Shaping a minibinder against a Kribbella Inhibitor I9 domain-containing protein

A tyrosine sits on a strand of the Inhibitor I9 domain-containing protein from Kribbella, offering a ring to lean against and a hydroxyl for hydrogen bonding. The rest of the site mixes arginines and acidic residues with nonpolar patches.

The target sequence is: MGWIRCGLFAAGLLIVASCTTGTGSSPSAPPSAVPDVRVIVTLAGDFRPEGELGDQARRAQRTAIRAAQDAVLAELPAAGVQVNRRYDAVPQLALSVDATALDLLRRSPRVAAVQEDTAQSQSG

The starting binder, 65 residues long, is: SILRRVRRTRRRRGLYSVSIYEESDDVYILYDRRRGRRQIVYADALEELEDEEDIYNFIRFILGL

A model of the two together, with the target as the first chain:
Amino acid sequence: MGWIRCGLFAAGLLIVASCTTGTGSSPSAPPSAVPDVRVIVTLAGDFRPEGELGDQARRAQRTAIRAAQDAVLAELPAAGVQVNRRYDAVPQLALSVDATALDLLRRSPRVAAVQEDTAQSQSG
Amino acid sequence: SILRRVRRTRRRRGLYSVSIYEESDDVYILYDRRRGRRQIVYADALEELEDEEDIYNFIRFILGL
Repeated sequence: MGWIRCGLFAAGLLIVASCTTGTGSSPSAPPSAVPDVRVIVTLAGDFRPEGELGDQARRAQRTAIRAAQDAVLAELPAAGVQVNRRYDAVPQLALSVDATALDLLRRSPRVAAVQEDTAQSQSG
Repeated sequence: SILRRVRRTRRRRGLYSVSIYEESDDVYILYDRRRGRRQIVYADALEELEDEEDIYNFIRFILGL
């Protein structure tokens, strides 16, 4: 019995939103809706600089970092995320995300911080 | 070389109290003279850093900045 009573209401709407019809083609920003917000995600956990660890602890931490990265990525809808870089030695990910994925990252208990790249990356 | 790239990144990002130098084969030192903080970093960790953002975020994590 899980129905959607609101389906029909949809009709009325649109007209409004759609009123930008036919006004011709803007020179359009061809970039269709791709995940465009570049972020650095810092993973939650007790991760330390590698120089503070012995060899066995360093290897174990790299394994834990990879597992934490995988867990965060599994929470995100694949269509809204592009993985730009995975780091082995620090608990971070470089991603490009859409608004939905960004909101999920900011709410995730597996994520300690999200830093948006405001530098427009093209300066690199 | 990675050392030149790290030195450029620290200058561009205002981390001028930070230095890096080779201690021995495969072992480097990152040093923050403002805080007196010294950390060993390994060559394979540095080799995964491809662009300026990678290097900047690495330095900040290692030195706690």

All structures here are computed rather than measured, and each change in binding reflects how a structure prediction model rates that variant's interface.

At the start, the binder's Glu48 and Asp54 meet that tyrosine, Tyr87. Binder Asp44 pairs with target Arg62, while the binder's third helix lays Phe58, Phe61 and Ile62 against the target loops carrying Pro49 and Val90. Every swap is made in the binder, and each round is compared with the parent, the best design so far.

What does Phe58Met + Ile62Val do in the third helix? Predicted binding is weaker, and the starting design remains the parent. Phe58 rests on target Val90 and Ile62 on target Pro49, whereas their replacements only graze those partners. Looser nonpolar packing is the likely cost, though it cannot be assigned to either swap alone.

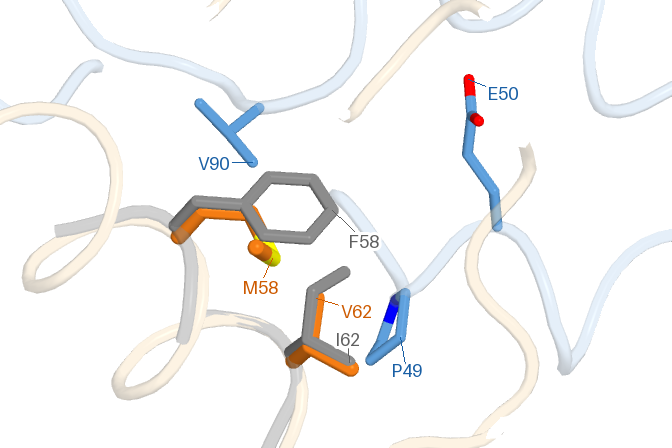
Phe58Met + Ile62Val is shown with old side chains in gray, new ones in orange, and target Pro49, Glu50 and Val90 in blue. Only one of the repeated predictions is pictured each time, with dashes for its possible hydrogen bonds; the text counts only contacts that most of the models share.

How does Ile40Ala + Glu48Asn fare? The pair is predicted to destabilize the complex greatly. The binder's Ile40, on its third strand, only brushes target Gly51, but Glu48, in its second helix, hydrogen bonds to the backbone of target Asp88 and Ala89. The shorter asparagine may not reach that far, although the variant cannot be placed reliably enough to tell.

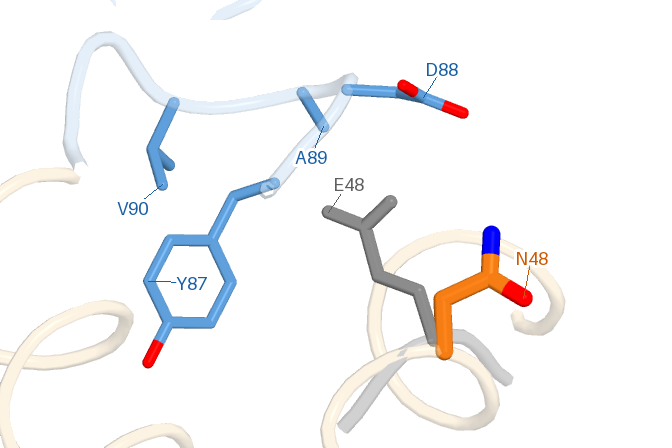
Glu48Asn is overlaid on the parent's pose beside target Tyr87, Asp88 and Ala89.

What follows from Phe58Leu + Arg60Gln, both in the third helix? This variant is predicted to bind far more weakly, and its position on the target is uncertain. The parent's Arg60 hardly reaches target Gln115, so suspicion falls on losing the Phe58 ring from target Val90. Removing a positive charge could also matter.

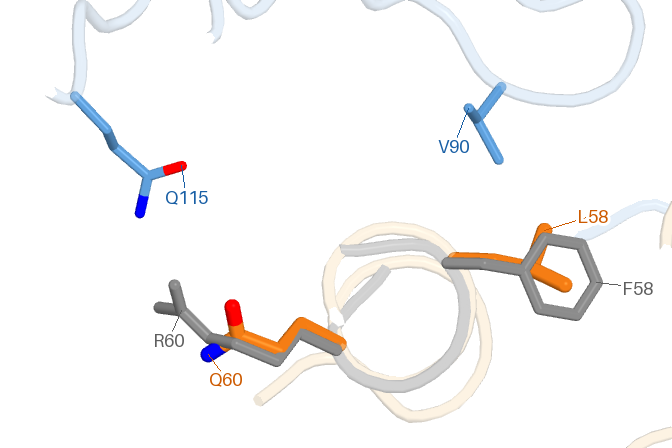
Phe58Leu + Arg60Gln appears with target Val90 and Gln115.

Where does Tyr42Arg + Asp44Glu + Asp54Asn lead? Predicted binding is much weaker, with no dependable bound arrangement. In the parent, Tyr42 lies against target Glu50 and Arg58, Asp44 forms a salt bridge with target Arg62, and Asp54 engages target Arg85 and Tyr87. Adding a positive charge and removing a negative one plausibly suits this arginine-rich surface poorly.

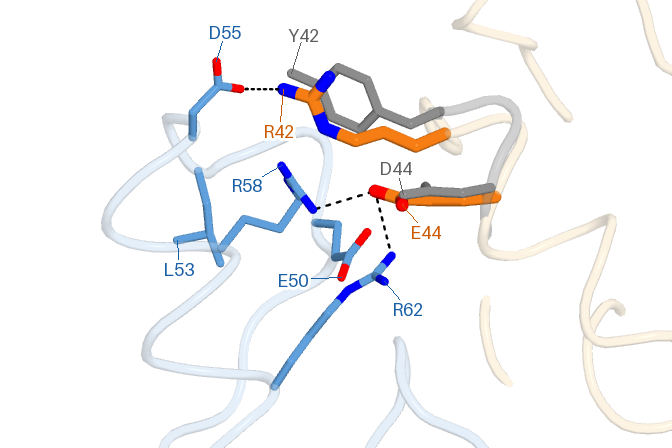
Tyr42Arg + Asp44Glu is drawn near target Glu50, Arg58 and Arg62.

What happens with Ile40Pro + Ala43Leu + Asn57Glu? The combination is predicted to stabilize the complex, and it becomes the parent. Pro40 settles against target Gly51, which isoleucine only skimmed, while position 43 makes no lasting contact before or after. In the third helix, Glu57 keeps the contact with target Ile40, reaches target Gln115 and gains a backbone hydrogen bond to target Gln92.

Nearby, binder Glu53 now meets target Gln115 and Asp117, although binder Glu48 loses its bond to target Ala89. Closer seating of both strand and helix may explain the gain.

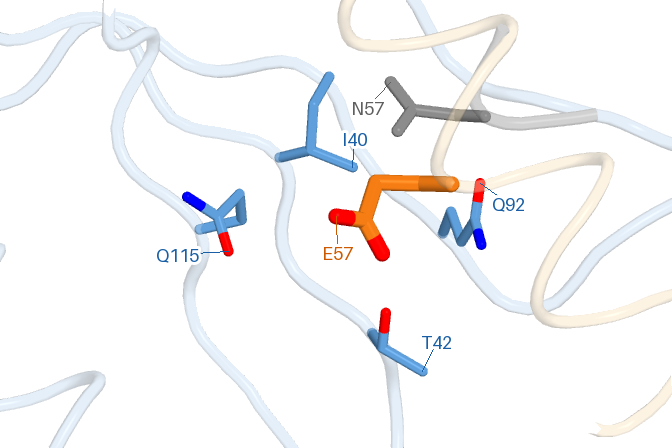
Asn57Glu is shown among target Ile40, Gln92 and Gln115.

How does the new parent respond to Asp44Arg + Glu57Met? Predicted binding becomes far weaker, and no clear placement emerges. Arginine puts a positive charge where Asp44 paired with target Arg62, so repulsion is a reasonable guess. Methionine also replaces a side chain that touches target Ile40 and Gln115, and may share the blame.

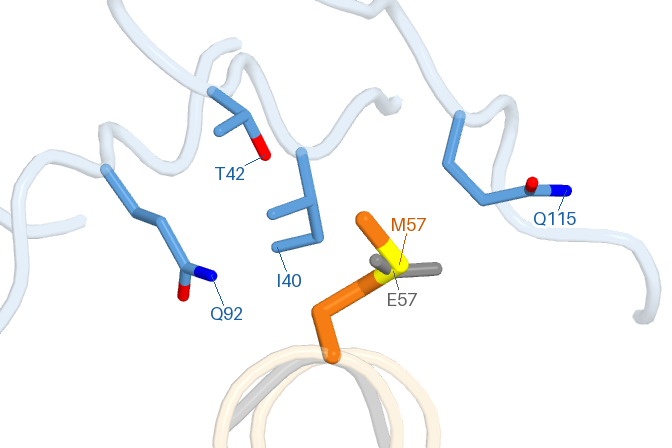
Glu57Met is laid onto the parent's pose near target Ile40, Gln92 and Gln115.

What comes of Glu53Pro + Phe58Val? A large destabilization is predicted, leaving the new contacts unknown. Glu53 lies against target Ile40, Gln115 and Asp117, and proline, which lacks a backbone amide hydrogen, may disturb the third helix there. Valine favors helices only weakly and offers target Val90 less surface than phenylalanine does.

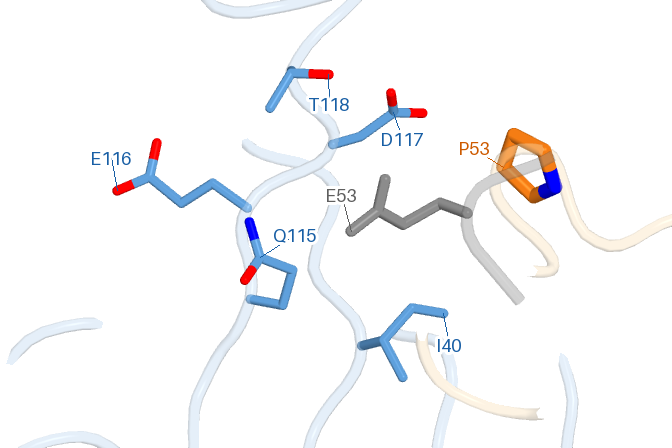
Glu53Pro is superimposed on the parent's pose beside target Ile40, Gln115 and Asp117.

What is the effect of Asp44Glu + Asp54Glu + Glu57Pro? The design is predicted to bind much more weakly. Glu44 keeps its charge but loses the salt bridge to target Arg62, suggesting that length matters here. Glu54 and Pro57 preserve their predecessors' contacts, while binder Glu53 slips off target Gln115. Proline within the helix may add strain that the contacts do not reveal.

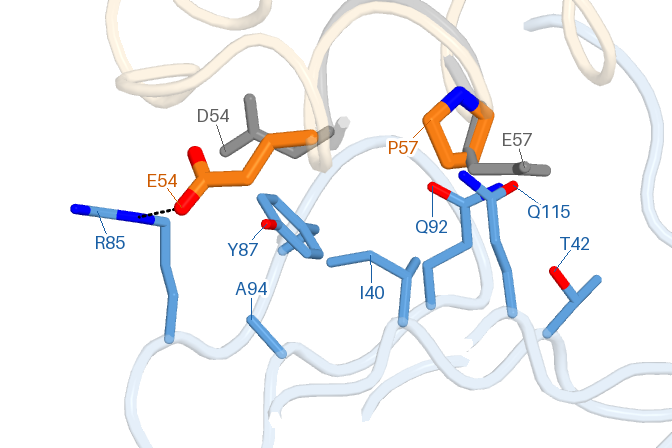
Asp54Glu + Glu57Pro appears with target Ile40, Tyr87, Gln92 and Gln115.

How about Asp44Glu + Glu48Arg + Glu50Gln, in the second helix and the following loop? These swaps are predicted to destabilize the complex severely, and the binder finds no trustworthy position. Glutamine cannot replace the salt bridge from binder Glu50 to target Arg85. Arg48 might seem a good match for target Asp88, but its side chain cannot accept a hydrogen bond from that residue's backbone as glutamate can.

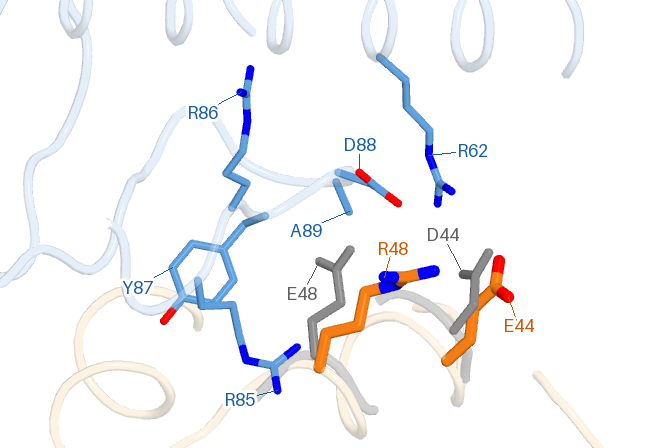
Asp44Glu + Glu48Arg is overlaid on the parent's pose with target Arg62, Tyr87 and Asp88.

What does Asp44Tyr + Glu50Tyr bring? Predicted binding is far weaker, with the bound geometry unresolved. The two acids form salt bridges to target Arg62 and Arg85, respectively. Tyrosine can stack against arginine but supplies no opposite charge, so the loss of either bridge, or both, may be responsible.

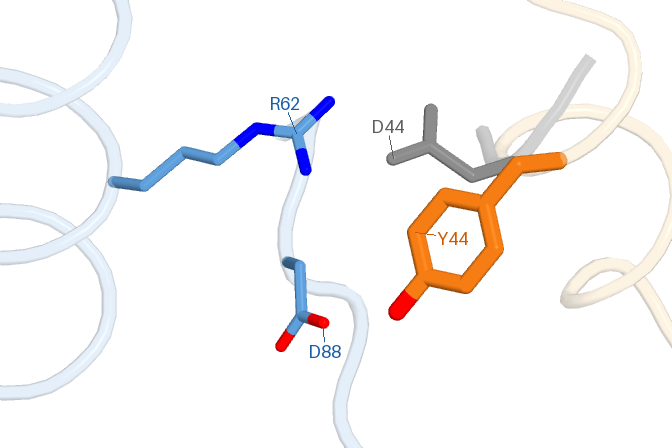
Asp44Tyr is placed on the parent's pose near target Arg62 and Asp88.

How do the neighboring swaps Glu48Arg + Leu49His turn out? The variant is predicted to bind far more weakly and cannot be positioned with confidence. Leu49, in a binder loop, only grazes target Tyr87, whereas Glu48 touches target Tyr87 and Asp88 and bonds to the latter's backbone. Arginine at 48 is again a suspect, though it is not tested alone.

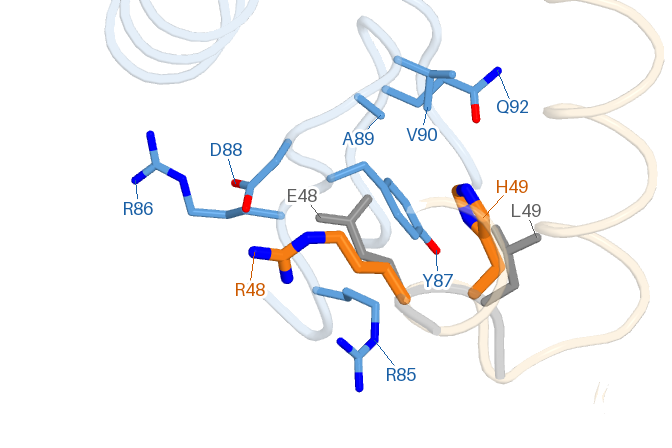
Glu48Arg + Leu49His is laid onto the parent's pose beside target Arg85, Tyr87 and Asp88.

What results from Leu49Val + Ile62Trp? The complex is predicted to be much less stable. Valine skims target Tyr87 just as leucine does, while Trp62 extends the contact with target Pro49 to target Glu50 and Val90. Binder Glu48 even regains its bond to target Ala89. Binder Asp44 comes near the like charge of target Glu50, but the contacts do not clearly explain so large a loss.

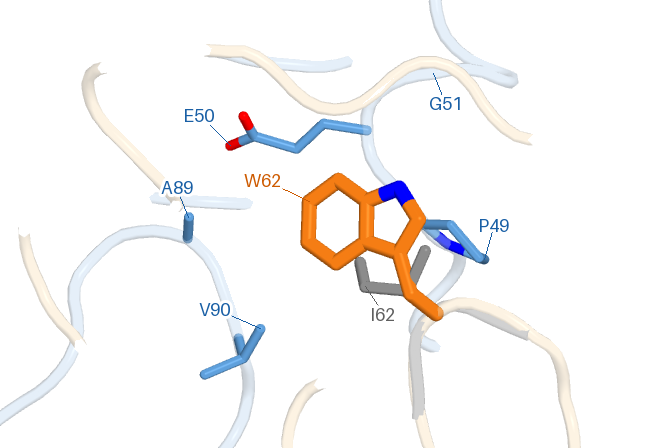
Ile62Trp is shown with target Pro49, Glu50 and Val90.

Where does Glu53Ile + Glu57Ala + Ile62Val take the third helix? Predicted binding is stronger, and all three swaps enter the parent. Ile53 lies against target Ile40, Glu116 and Asp117, removing a negative charge from beside that aspartate. Ala57 gives up target Gln115 but retains target Ile40 and the backbone bond to target Gln92. Val62 has only a light touch on target Pro49.

Elsewhere, binder Glu48 recovers its bond to target Ala89, and binder Asp51 no longer sits close to target Asp117, although binder Asp44 nears target Glu50. Less repulsion around target Asp117 is a plausible source of the improvement.

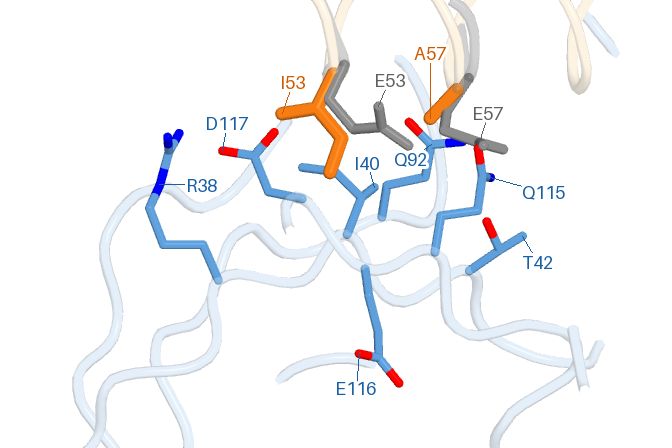
Glu53Ile + Glu57Ala is drawn among target Ile40, Gln92, Glu116 and Asp117.

What does Arg13Leu + Glu48Phe + Arg60Lys do to this parent? It is predicted to destabilize the complex greatly. Position 13, in the first helix, has no steady partner either way, and Lys60 brushes target Gln115 as arginine does. Phe48 still meets target Tyr87 but loses the hydrogen bonds to the backbone of target Asp88 and Ala89, which is the likeliest cost.

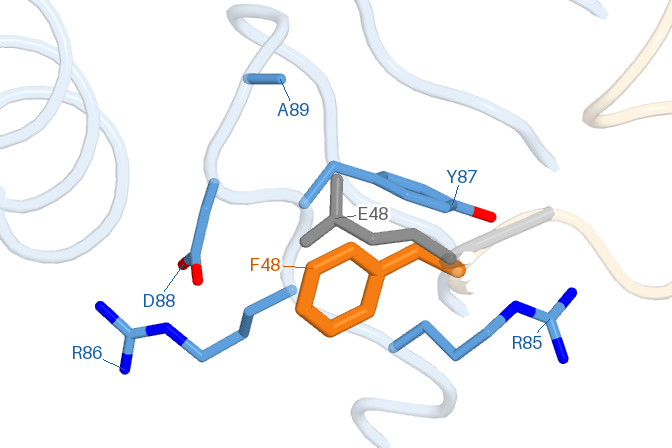
Glu48Phe appears beside target Tyr87, Asp88 and Ala89.

How does Glu48Gln + Phe61Trp compare? The design is predicted to bind more tightly and becomes the parent. Glutamine keeps glutamate's length, sheds the charge beside target Asp88, and can donate hydrogen bonds as well as accept them. It gives up target Ala89 but bonds to target Asp88 and the backbone of target Arg86 and Asp88, with a further backbone bond to target Arg85. Binder Leu49 also closes onto target Tyr87.

Trp61 sets a larger ring against the same target residues as phenylalanine: Phe47, Arg48, Pro49, Val90 and Pro91. The contact changes point toward Gln48, though neither swap is isolated.

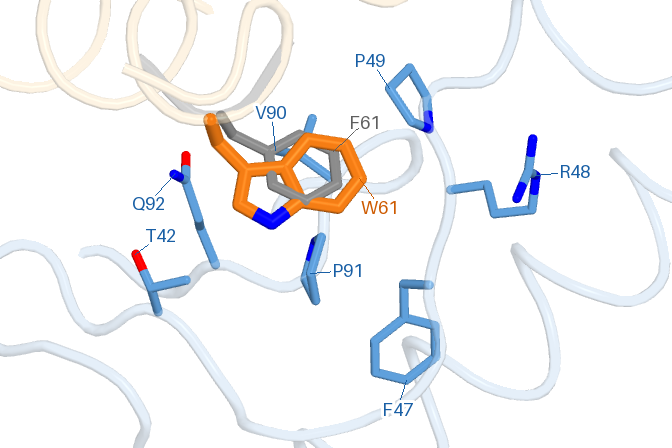
Phe61Trp is shown among target Phe47, Arg48, Pro49, Val90 and Pro91.

What follows from Gln39His + Gln48Glu + Ala57Tyr? Predicted binding is much weaker. On the third strand, His39 loses glutamine's contact with target Pro49 and its hydrogen bond to target Glu52. Glu48 restores the like charge beside target Asp88. Tyr57 reaches target Gln115 and binder Arg13 gains a salt bridge to target Asp117, but binder Asp54 leaves target Ile40. The losses apparently outweigh the additions.

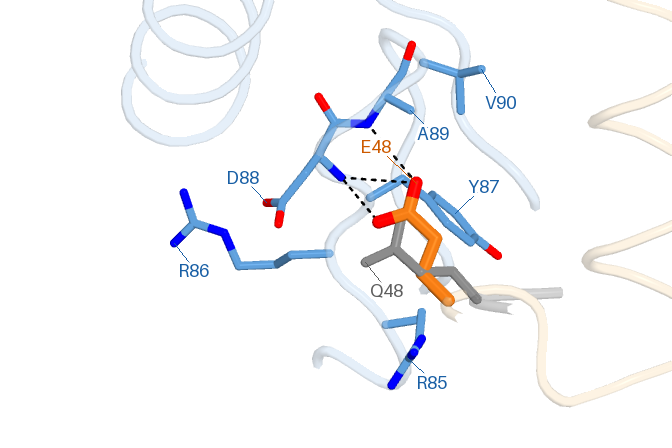
Gln48Glu is drawn with target Arg86, Tyr87, Asp88 and Ala89.

What happens with Arg13Gln + Gln48Asp + Ile53Lys? This variant is predicted to bind far more weakly. Position 13 still has no lasting contact. Asp48 keeps the backbone bond to target Arg85 but loses glutamine's other bonds and packing, and brings a negative charge near target Asp88. Lys53 forms a salt bridge with target Asp117, yet both it and binder Asp54 lose target Ile40. The new ion pair seems poor compensation.

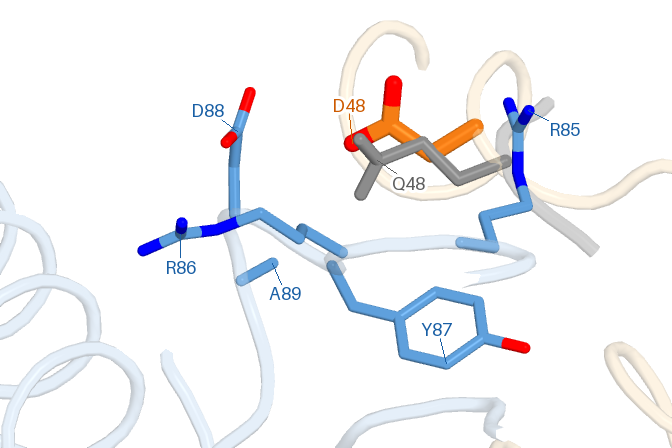
Gln48Asp appears near target Arg85, Tyr87 and Asp88.

How does Glu50Tyr + Ile53Leu + Trp61Phe fare? Predicted binding is about unchanged, and the parent is kept. Tyr50 stays against target Arg85 without the salt bridge, Phe61 lacks the contact with target Pro49, and binder Leu49 eases off target Tyr87. Leu53 adds target Val39 and Glu116 to its neighbors. These changes may offset one another, or each may matter little.

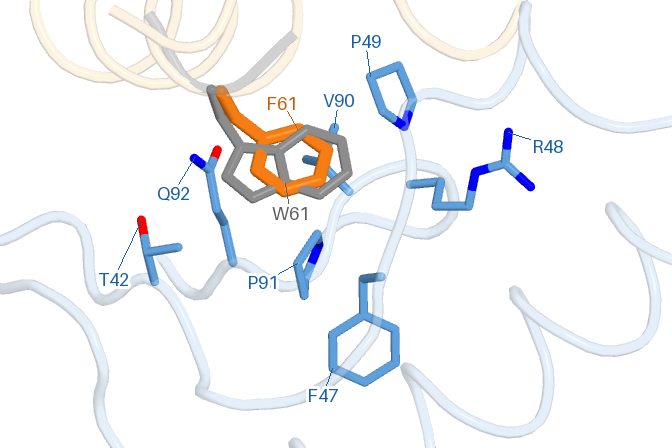
Trp61Phe is shown with target Phe47, Pro49, Val90 and Pro91.

The best design overall is the parent formed in the fifteenth round, which is predicted to bind far more tightly than the start. It carries Ile40Pro + Ala43Leu + Glu48Gln + Glu53Ile + Asn57Ala + Phe61Trp + Ile62Val.

Its sequence is: SILRRVRRTRRRRGLYSVSIYEESDDVYILYDRRRGRRQPVYLDALEQLEDEIDIYAFIRWVLGL

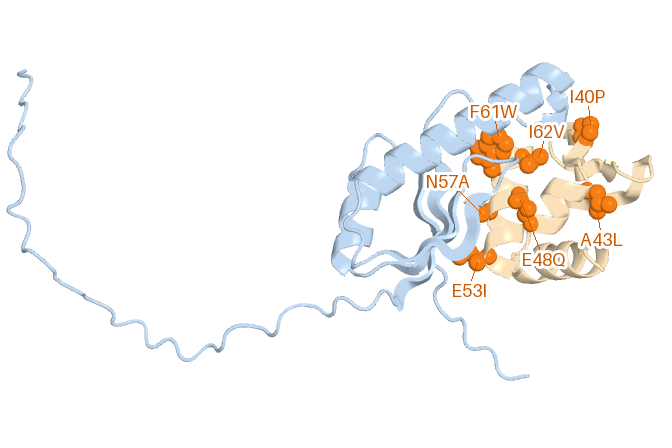
The final complex shows the target in pale blue and the binder in pale orange, with side chains that differ from the start as orange spheres.

The predictions favor a binder that meets the target's Arg85 to Asp88 stretch with hydrogen bonds, using a neutral glutamine at binder position 48 and an aspartate at 54 against target Tyr87. They favor aromatic rings on the target loops around Val90, with phenylalanine at binder position 58 and tryptophan or phenylalanine at 61. Over target Ile40, they favor isoleucine or leucine at 53, and alanine suffices at 57. Binder Gln39, Pro40 and Tyr42 cover the target's Pro49 to Glu52 stretch, and binder Asp44 holds target Arg62, while the salt bridge from binder position 50 appears more negotiable.

The predictions disfavor designs that replace Asp44 or Phe58, put a shorter, aromatic or positive side chain at 48, introduce proline into the third helix, or place tryptophan at 62. Since every round combines swaps, the patterns that recur, at binder positions 44, 48 and 58, deserve the most weight.